# A designed minibinder on a RimI-like acetylase: the interface, one replacement at a time

The target is a RimI-like acetylase from Methylobacter, a relative of the enzymes that acetylate ribosomal protein S18; the sequence shown may be one domain of it.

Target sequence: MSPPDFYLRSVHERDQEFIDILYRSTREDLLMLPMDPVFIDNLVRSQQQLHAFGVQQNYPNAQTKILESQSQALGRMIYEHATGDIHLIDIAVLPSAQGQGLARYMLQYLQQMAGTHQVSLSLRVVKNNFKARRLYLSAGFQIVDEDALSEQMRWRAGITV

The binder is a 73-residue chain of four helices.

Starting binder sequence: SLEERLKAALRRYLPDIEEDDANWALIKLGGSEESQLEIQVKAMRERFGDRISEEDAREMRREVERLVQEALQ

The predicted pose of the binder on its target:
Amino acid sequence: MSPPDFYLRSVHERDQEFIDILYRSTREDLLMLPMDPVFIDNLVRSQQQLHAFGVQQNYPNAQTKILESQSQALGRMIYEHATGDIHLIDIAVLPSAQGQGLARYMLQYLQQMAGTHQVSLSLRVVKNNFKARRLYLSAGFQIVDEDALSEQMRWRAGITV
Amino acid sequence: SLEERLKAALRRYLPDIEEDDANWALIKLGGSEESQLEIQVKAMRERFGDRISEEDAREMRREVERLVQEALQ
């Protein structure tokens, strides 16, 4: 089977509507709070702004890529290429596009980059995010540290499990 | 209600907080990662000034997050 016609491109200002939709889709937890819908909408927007500001403060050299197919944005990842390591900061795919290997495709893009530059690829995942944790383990990431709520994971080219 | 509990938590630290400011504070403090704590504390200090110390803003934010997480279980 030929690979799908997916590709990653740099983020552009016109992507903001997509990014808003995508962020909201990752915050169904907040959408379920028993509070006024207008308040929840404002909360989600505020949390998105705080997330974006935190990325800018903690990872000033971070890059954002949009996953696109047939001129439709379907996913986004944020990563930083630092000395000796590529760090995956955030990755998400629209719910309507999940289950088609898109997150794996984006992860493989970073794995190829890490291999080419002979560096590791790292990330942190909360323990109750079972879907993401399973994806990373199946992609060959190994747990290298943990605290009560999350795991630090790392991948290097040429490691087979 | 969750809203009443959240506003009660805010009033432990800002007893005279008006409704509009309480709504604003909940929007800024709710559902956040621990790594964003200091950014949120700065926002509280900028908005409320001497009405809340840095330490109390930190505690207030953590209490709000705790209540939100309990509601999501």

The site is mostly helical. The target's F39, L43, L50 and F53 give it a greasy surface, N42, S46 and Q47 add polar groups, and a neighbouring loop contributes L33, P34 and M35. In the starting model, the binder's L2, E3 and L6 on helix 1 met that loop. L26 and I27 on helix 2 lay against F39, Q36, I39 and Q40 on helix 3 covered L50, and V68 and L72 on helix 4 reached L33. Between helices 2 and 3, the backbone of G30 and G31 hydrogen-bonded to Q47 and R27 of the target.

Structures and outcomes alike were computed, not measured, so every effect described here is a prediction about the binding interface. Each trial was compared with the running best, which changed only when a variant improved on it.

1. Trial 1 made two replacements on helix 1, E to D at position 3 and L to N at position 6. The variant was predicted to bind far worse, and the starting design remained the running best. Both original side chains had rested on the target's M35. The variant gave no reliable placement, so its new contacts cannot be read. Trading greasy L6 for polar N probably suited M35 poorly, though the two changes were not separated.

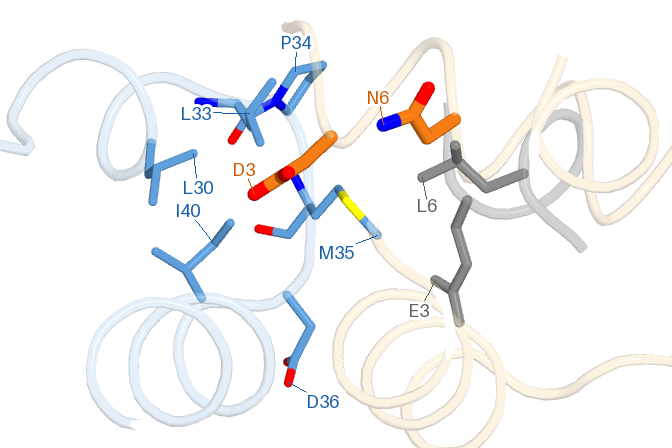
Trial 1, E3D and L6N, with the variant laid onto the earlier design's pose, near the target's L33, P34 and M35; the old side chains are gray, the new ones orange and the target's residues blue. Each close-up shows one of several predicted models, with close polar atoms joined by dashes; the description keeps to bonds found in a majority of the models.

2. Trial 2 exchanged I for L at position 27 on helix 2 and at position 39 on helix 3. The modelled interface improved greatly, and both leucines were carried forward. I27 had touched the target's F39 and N42; L27 kept those contacts, added L43, and its backbone hydrogen-bonded to Q47 as well as S46. L39 covered L50 and F53 just as I39 had, while a hydrogen bond from S32 to Q47 was lost. The added contact at position 27 may have helped, but the pair was tested only together.

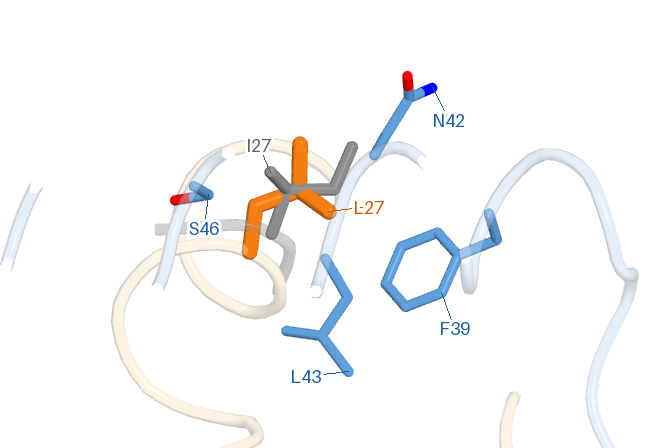
Trial 2, the I27L replacement, beside the target's F39, N42, L43 and S46.

3. In trial 3, helix 3 received two positive charges: Q to R at position 36 and L to K at position 39. Predicted binding became far worse, and the running best stood. Q36 had covered the target's L50, and L39 both L50 and F53. No dependable pose emerged for the variant. A likely reason is that charged side chains are a poor match for this greasy patch.

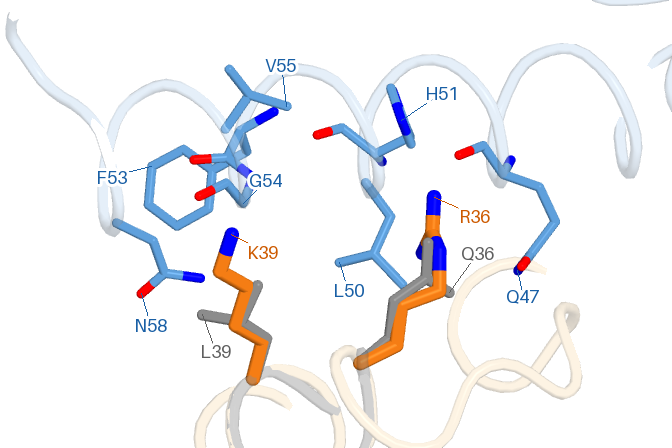
Trial 3, Q36R and L39K, with the variant laid onto the earlier design's pose, near the target's L50, H51 and F53.

4. Trial 4 tested one replacement, L to F at position 27. It was predicted to bind worse and was not kept. F27 met the same target residues as L27 had, namely F39, N42 and L43, and its backbone still hydrogen-bonded to S46 and Q47. The listed contacts therefore do not explain the loss; the larger aromatic ring may simply have fitted less well.

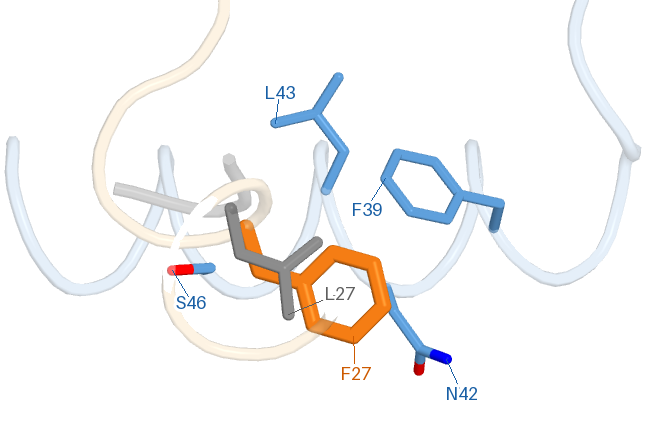
Trial 4, the L27F replacement, beside the target's F39, N42, L43 and S46.

5. Trial 5 combined L to Q at position 6 with T for Q at position 36. The modelled interface deteriorated sharply, leaving the running best in place. Q6 made only slight contact with the target's M35, where L6 had sat firmly, and nearby L2 lost its hold on P34. T36 still reached L50. The weakened helix 1 contacts point towards the polar Q6 as a cause, but the trial did not isolate it.

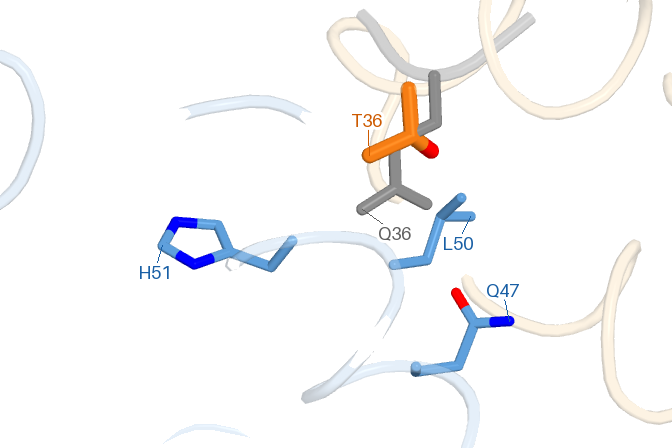
Trial 5, the Q36T replacement, near the target's Q47, L50 and H51.

6. Trial 6 changed three positions: L to F at 26, G to Y at 31 and L to H at 39. The variant was predicted to bind far worse, and none of the three was adopted. Beforehand, L26 had lain on the target's F39, the backbone of G31 had hydrogen-bonded to R27, and L39 had covered L50 and F53. The new pose was too uncertain to interpret. Two bulkier side chains and a more polar one may all have disturbed the fit.

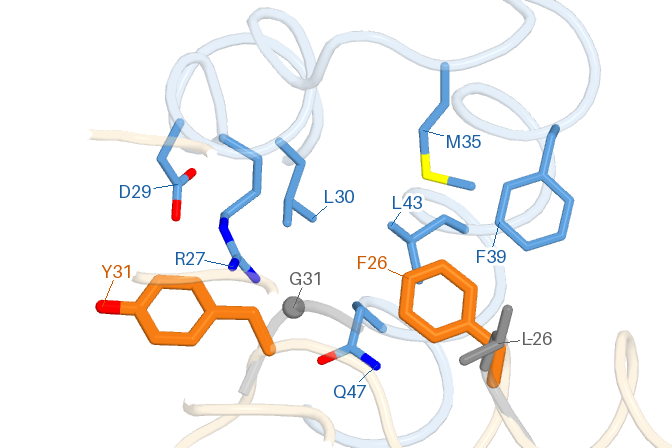
Trial 6, L26F and G31Y, near the target's R27, F39 and L43.

7. Trial 7 paired L to I at position 2 with E to Y at position 33, in the loop before helix 3. Predicted binding fell a long way, so the running best was unchanged. I2 kept the target's P34 and M35 but lost L33. Y33 moved from a faint touch on H51 to contact with R27. Replacing a negative side chain with a neutral one near R27 may have been unhelpful, though either change could have carried the loss.

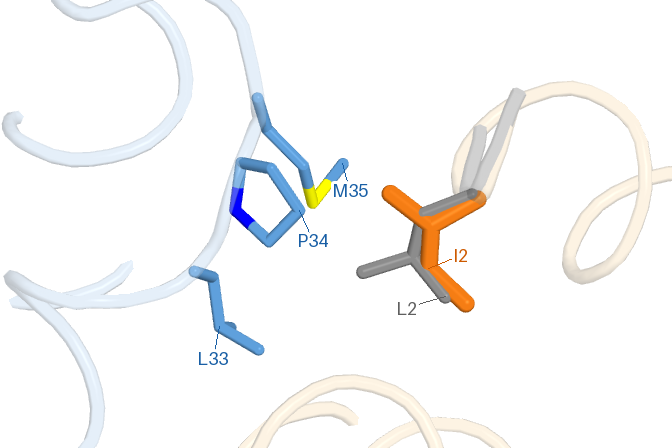
Trial 7, the L2I replacement, beside the target's L33, P34 and M35.

8. Trial 8 brought together E to Q at position 3, L to F at position 29 and L to M at position 39. Its modelled interface was far worse, and the running best held. Q3 kept M35 and gained the target's F39, whereas F29 had no lasting contact with the target. M39 held F53 and added G54 but let go of L50, and Q36 and Q40 lost L50 too. The emptier surface around L50 is a plausible reason, with no single replacement to blame.

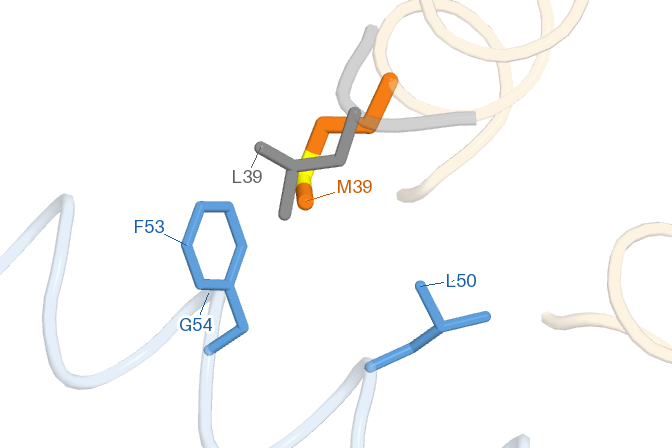
Trial 8, the L39M replacement, near the target's L50, F53 and G54.

9. Trial 9 placed E at position 2, F at position 6 and I at position 39, all in place of L. The result was predicted to be worse, and the running best stayed. E2 kept only M35, losing the target's L33 and P34. F6 still met M35, while I39 exchanged L50 for G54 and kept F53. A charged side chain facing a greasy loop probably cost something, but the three effects cannot be separated.

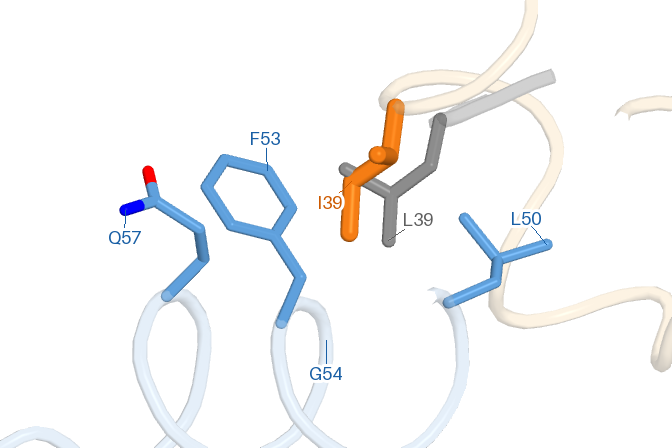
Trial 9, the L39I replacement, near the target's L50, F53 and G54.

10. Trial 10 made a single change, L to E at position 39. The modelled interface deteriorated, and L39 was retained. E39 still touched the target's F53 but no longer L50, and the binder's E34 lost its contact with L149. A negative charge is likely to be a poor partner for L50 and F53.

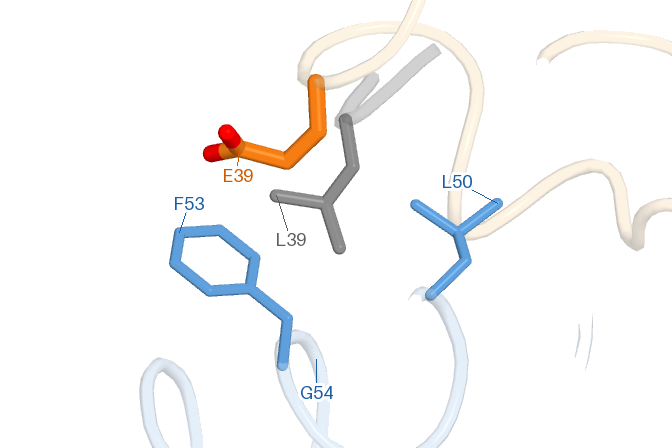
Trial 10, the L39E replacement, near the target's L50, F53 and G54.

11. Trial 11 put T in place of Q at position 36 and H in place of L at position 39. It was predicted to bind far worse and was set aside. T36 still lay on the target's L50, but H39 kept only F53, and the backbone hydrogen bond from K28 to Q47 disappeared. The more polar H39 probably covered the greasy patch less well, though T36 may have contributed.

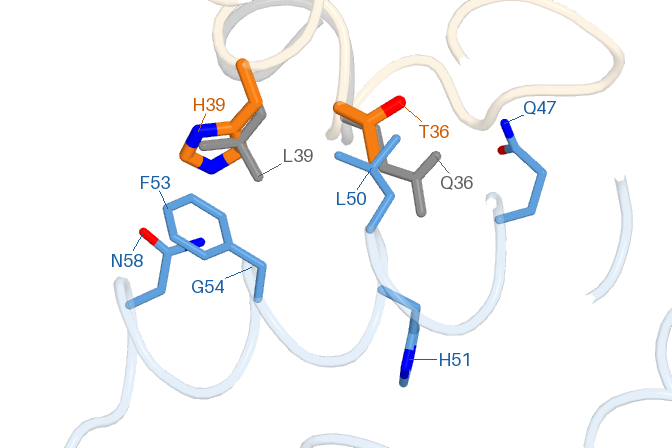
Trial 11, Q36T and L39H, near the target's Q47, L50 and F53.

12. Trial 12 replaced G with A at position 30, in the loop after helix 2. This variant was predicted to bind better and became the running best. G30 had only brushed the target's L30, L43 and Q47. A30 settled on L43, and its backbone hydrogen-bonded to Q47. The small greasy methyl group probably suits L43, and here the gain belongs to one replacement.

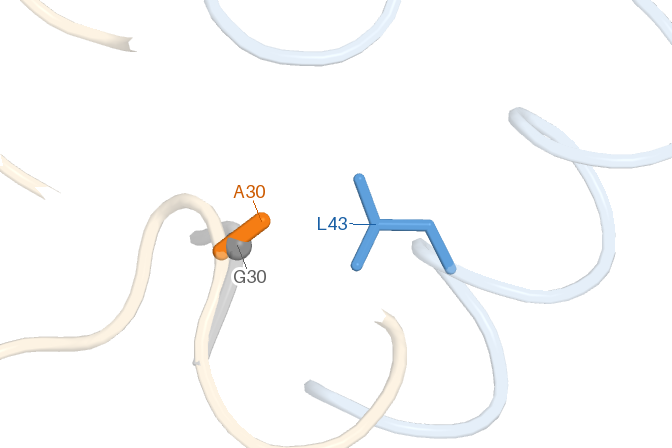
Trial 12, the G30A replacement, beside the target's L43.

13. Trial 13 introduced A at two positions, replacing G31 and Q36. Predicted binding was worse, and neither change was kept. A31 retained the backbone hydrogen bond to the target's R27 and gained contact with L30. A36, however, scarcely met L50, which Q36 had covered. The shorter side chain at 36 may account for the loss, but A31 cannot be cleared.

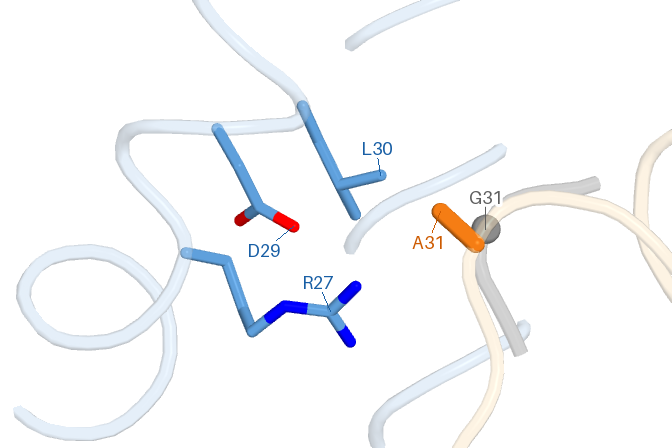
Trial 13, the G31A replacement, near the target's R27, D29 and L30.

14. Trial 14 combined S to G at position 32, L to E at position 37 and K to R at position 42. Its modelled interface improved, and all three replacements entered the running best. G32 made only a passing contact with the target's Q47, where S32 had lightly touched Q47 and L50. Position 37 had no lasting contact before or after. R42 lightly reached F53 and Q57, and the unchanged L39 regained L50. These modest shifts do not show which replacement mattered.

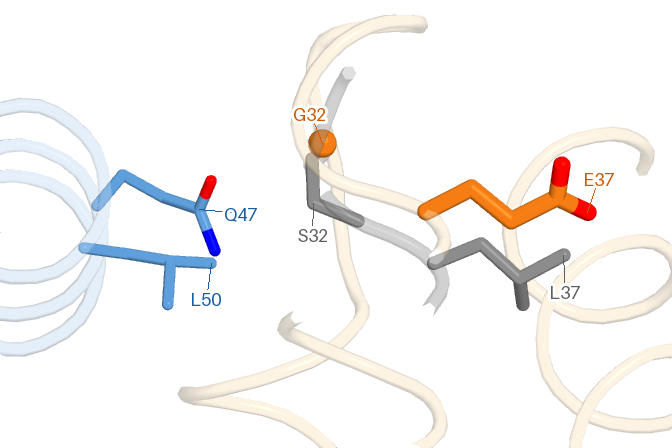
Trial 14, S32G and L37E, near the target's Q47 and L50.

15. Trial 15 tried D for S at position 35. The prediction was about level with the running best, which was left unchanged. Neither side chain had lasting contact with the target. Nearby, E33 gained a hydrogen bond to the target's Y23 and a salt bridge with R27, and E34 gained contact with V126. Why these additions brought no overall gain is not clear from the contacts.

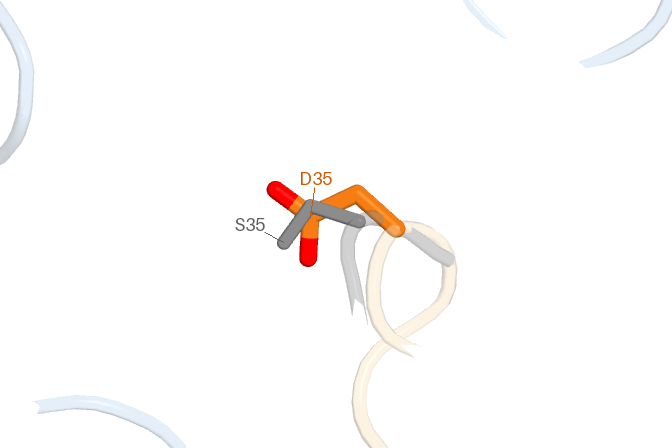
Trial 15, the S35D replacement, with no target residue close enough to be drawn.

16. Trial 16 returned position 30 from A to G and position 32 from G to S, and also replaced Q with G at position 40. The variant was predicted to bind far worse, so A30, G32 and Q40 stayed. G30 kept its backbone hydrogen bond to Q47 but lost the target's L43. S32 touched Q47 only lightly, as G32 had, and G40 lost the contact with L50. Missing side chains at 30 and 40 offer a reasonable explanation, without dividing the blame.

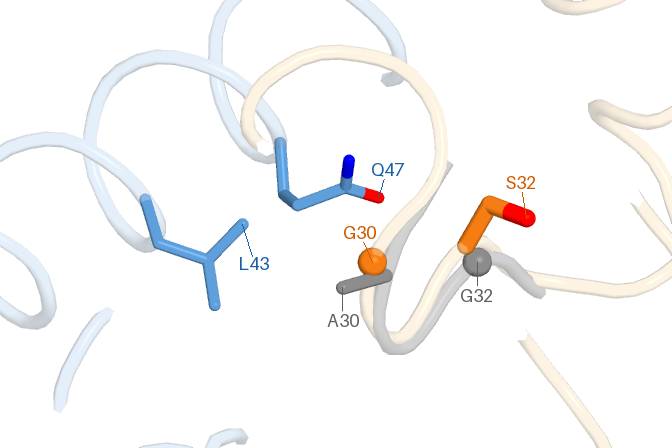
Trial 16, A30G and G32S, near the target's L43 and Q47.

17. Trial 17 placed P at position 38 on helix 3, where E had been. Predicted binding was essentially unchanged, and the running best kept E38. Neither residue had lasting contact with the target, which fits the flat result.

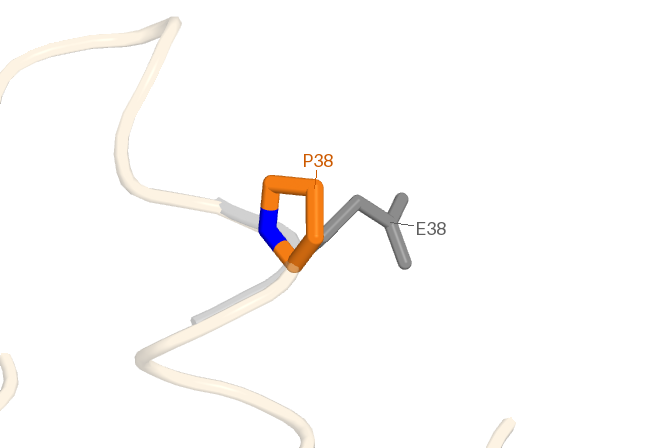
Trial 17, the E38P replacement, with no target residue close enough to be drawn.

18. Trial 18 replaced L with W at position 26. The modelled interface became far worse, and L26 was kept. W26 touched more of the target, adding M35 and L43 to F39. Around it, E3 gained F39 and A71 gained P34, but L6 lost M35 and L27 lost F39. The much larger side chain probably displaced its neighbours, so the extra contacts were no benefit.

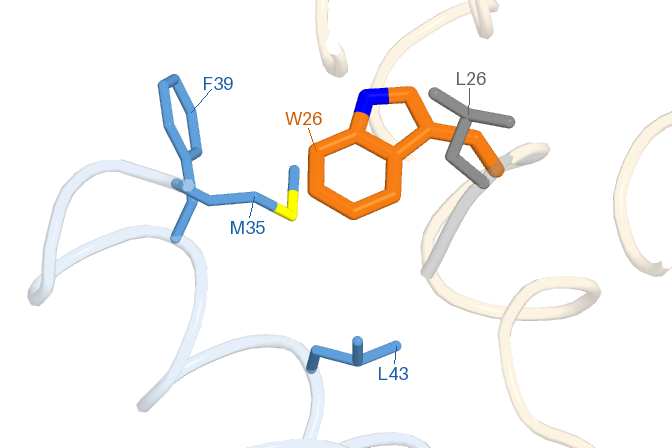
Trial 18, the L26W replacement, near the target's M35, F39 and L43.

The overall best was therefore the variant from trial 14, carrying L27, A30, G32, E37, L39 and R42. It was predicted to bind far better than the starting design, with a confidently modelled interface.

Final binder sequence: SLEERLKAALRRYLPDIEEDDANWALLKLAGGEESQEELQVRAMRERFGDRISEEDAREMRREVERLVQEALQ

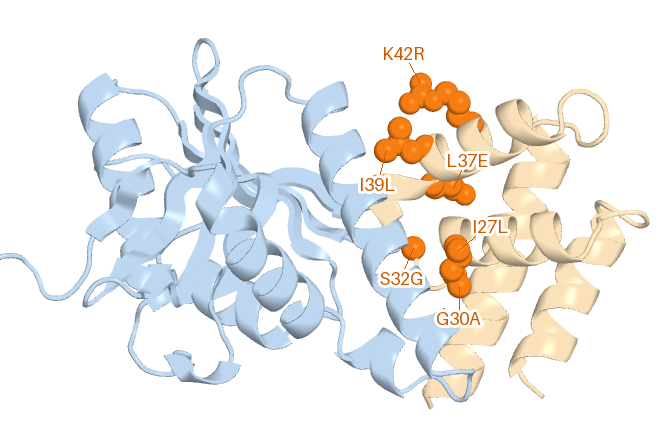
The whole final complex, with the target in pale blue, the binder in pale orange and the side chains that differ from the start as orange spheres.

What this target wants from a binder, as far as the predictions go, is a greasy, closely fitted surface with a few backbone hydrogen bonds. On helix 2, they favor L at 26 and 27: W at 26 and F at 27 each did worse alone, so extra size is best avoided there. On helix 3, they favor L at 39, facing L50 and F53. E was worse there by itself, and K, H, M and I all appeared in losing combinations. Q at 36 and 40 also covers L50 and looks worth keeping, although neither was tested alone.

In the connecting loop, A at 30 is favored for its contact with L43 and its backbone hydrogen bond to Q47. G31 is the cautious choice, since Y and A there appeared only in losing combinations. On helix 1, greasy residues at 2 and 6 suit L33, P34 and M35. Polar or charged substitutes there always came with losses, but so did I at 2 and F at 6, and always alongside other changes. E3 is similarly unresolved.

Positions 35 and 38, which lack lasting contact with the target, tolerated the single changes tried. V68 and L72 meet the target but were never varied. E34 sits near the target's D147, a like charge that also remains untested. Above all, the predictions favor medium-sized greasy side chains over charged or oversized ones at the centre of this site, and they caution against judging a replacement by its number of contacts alone.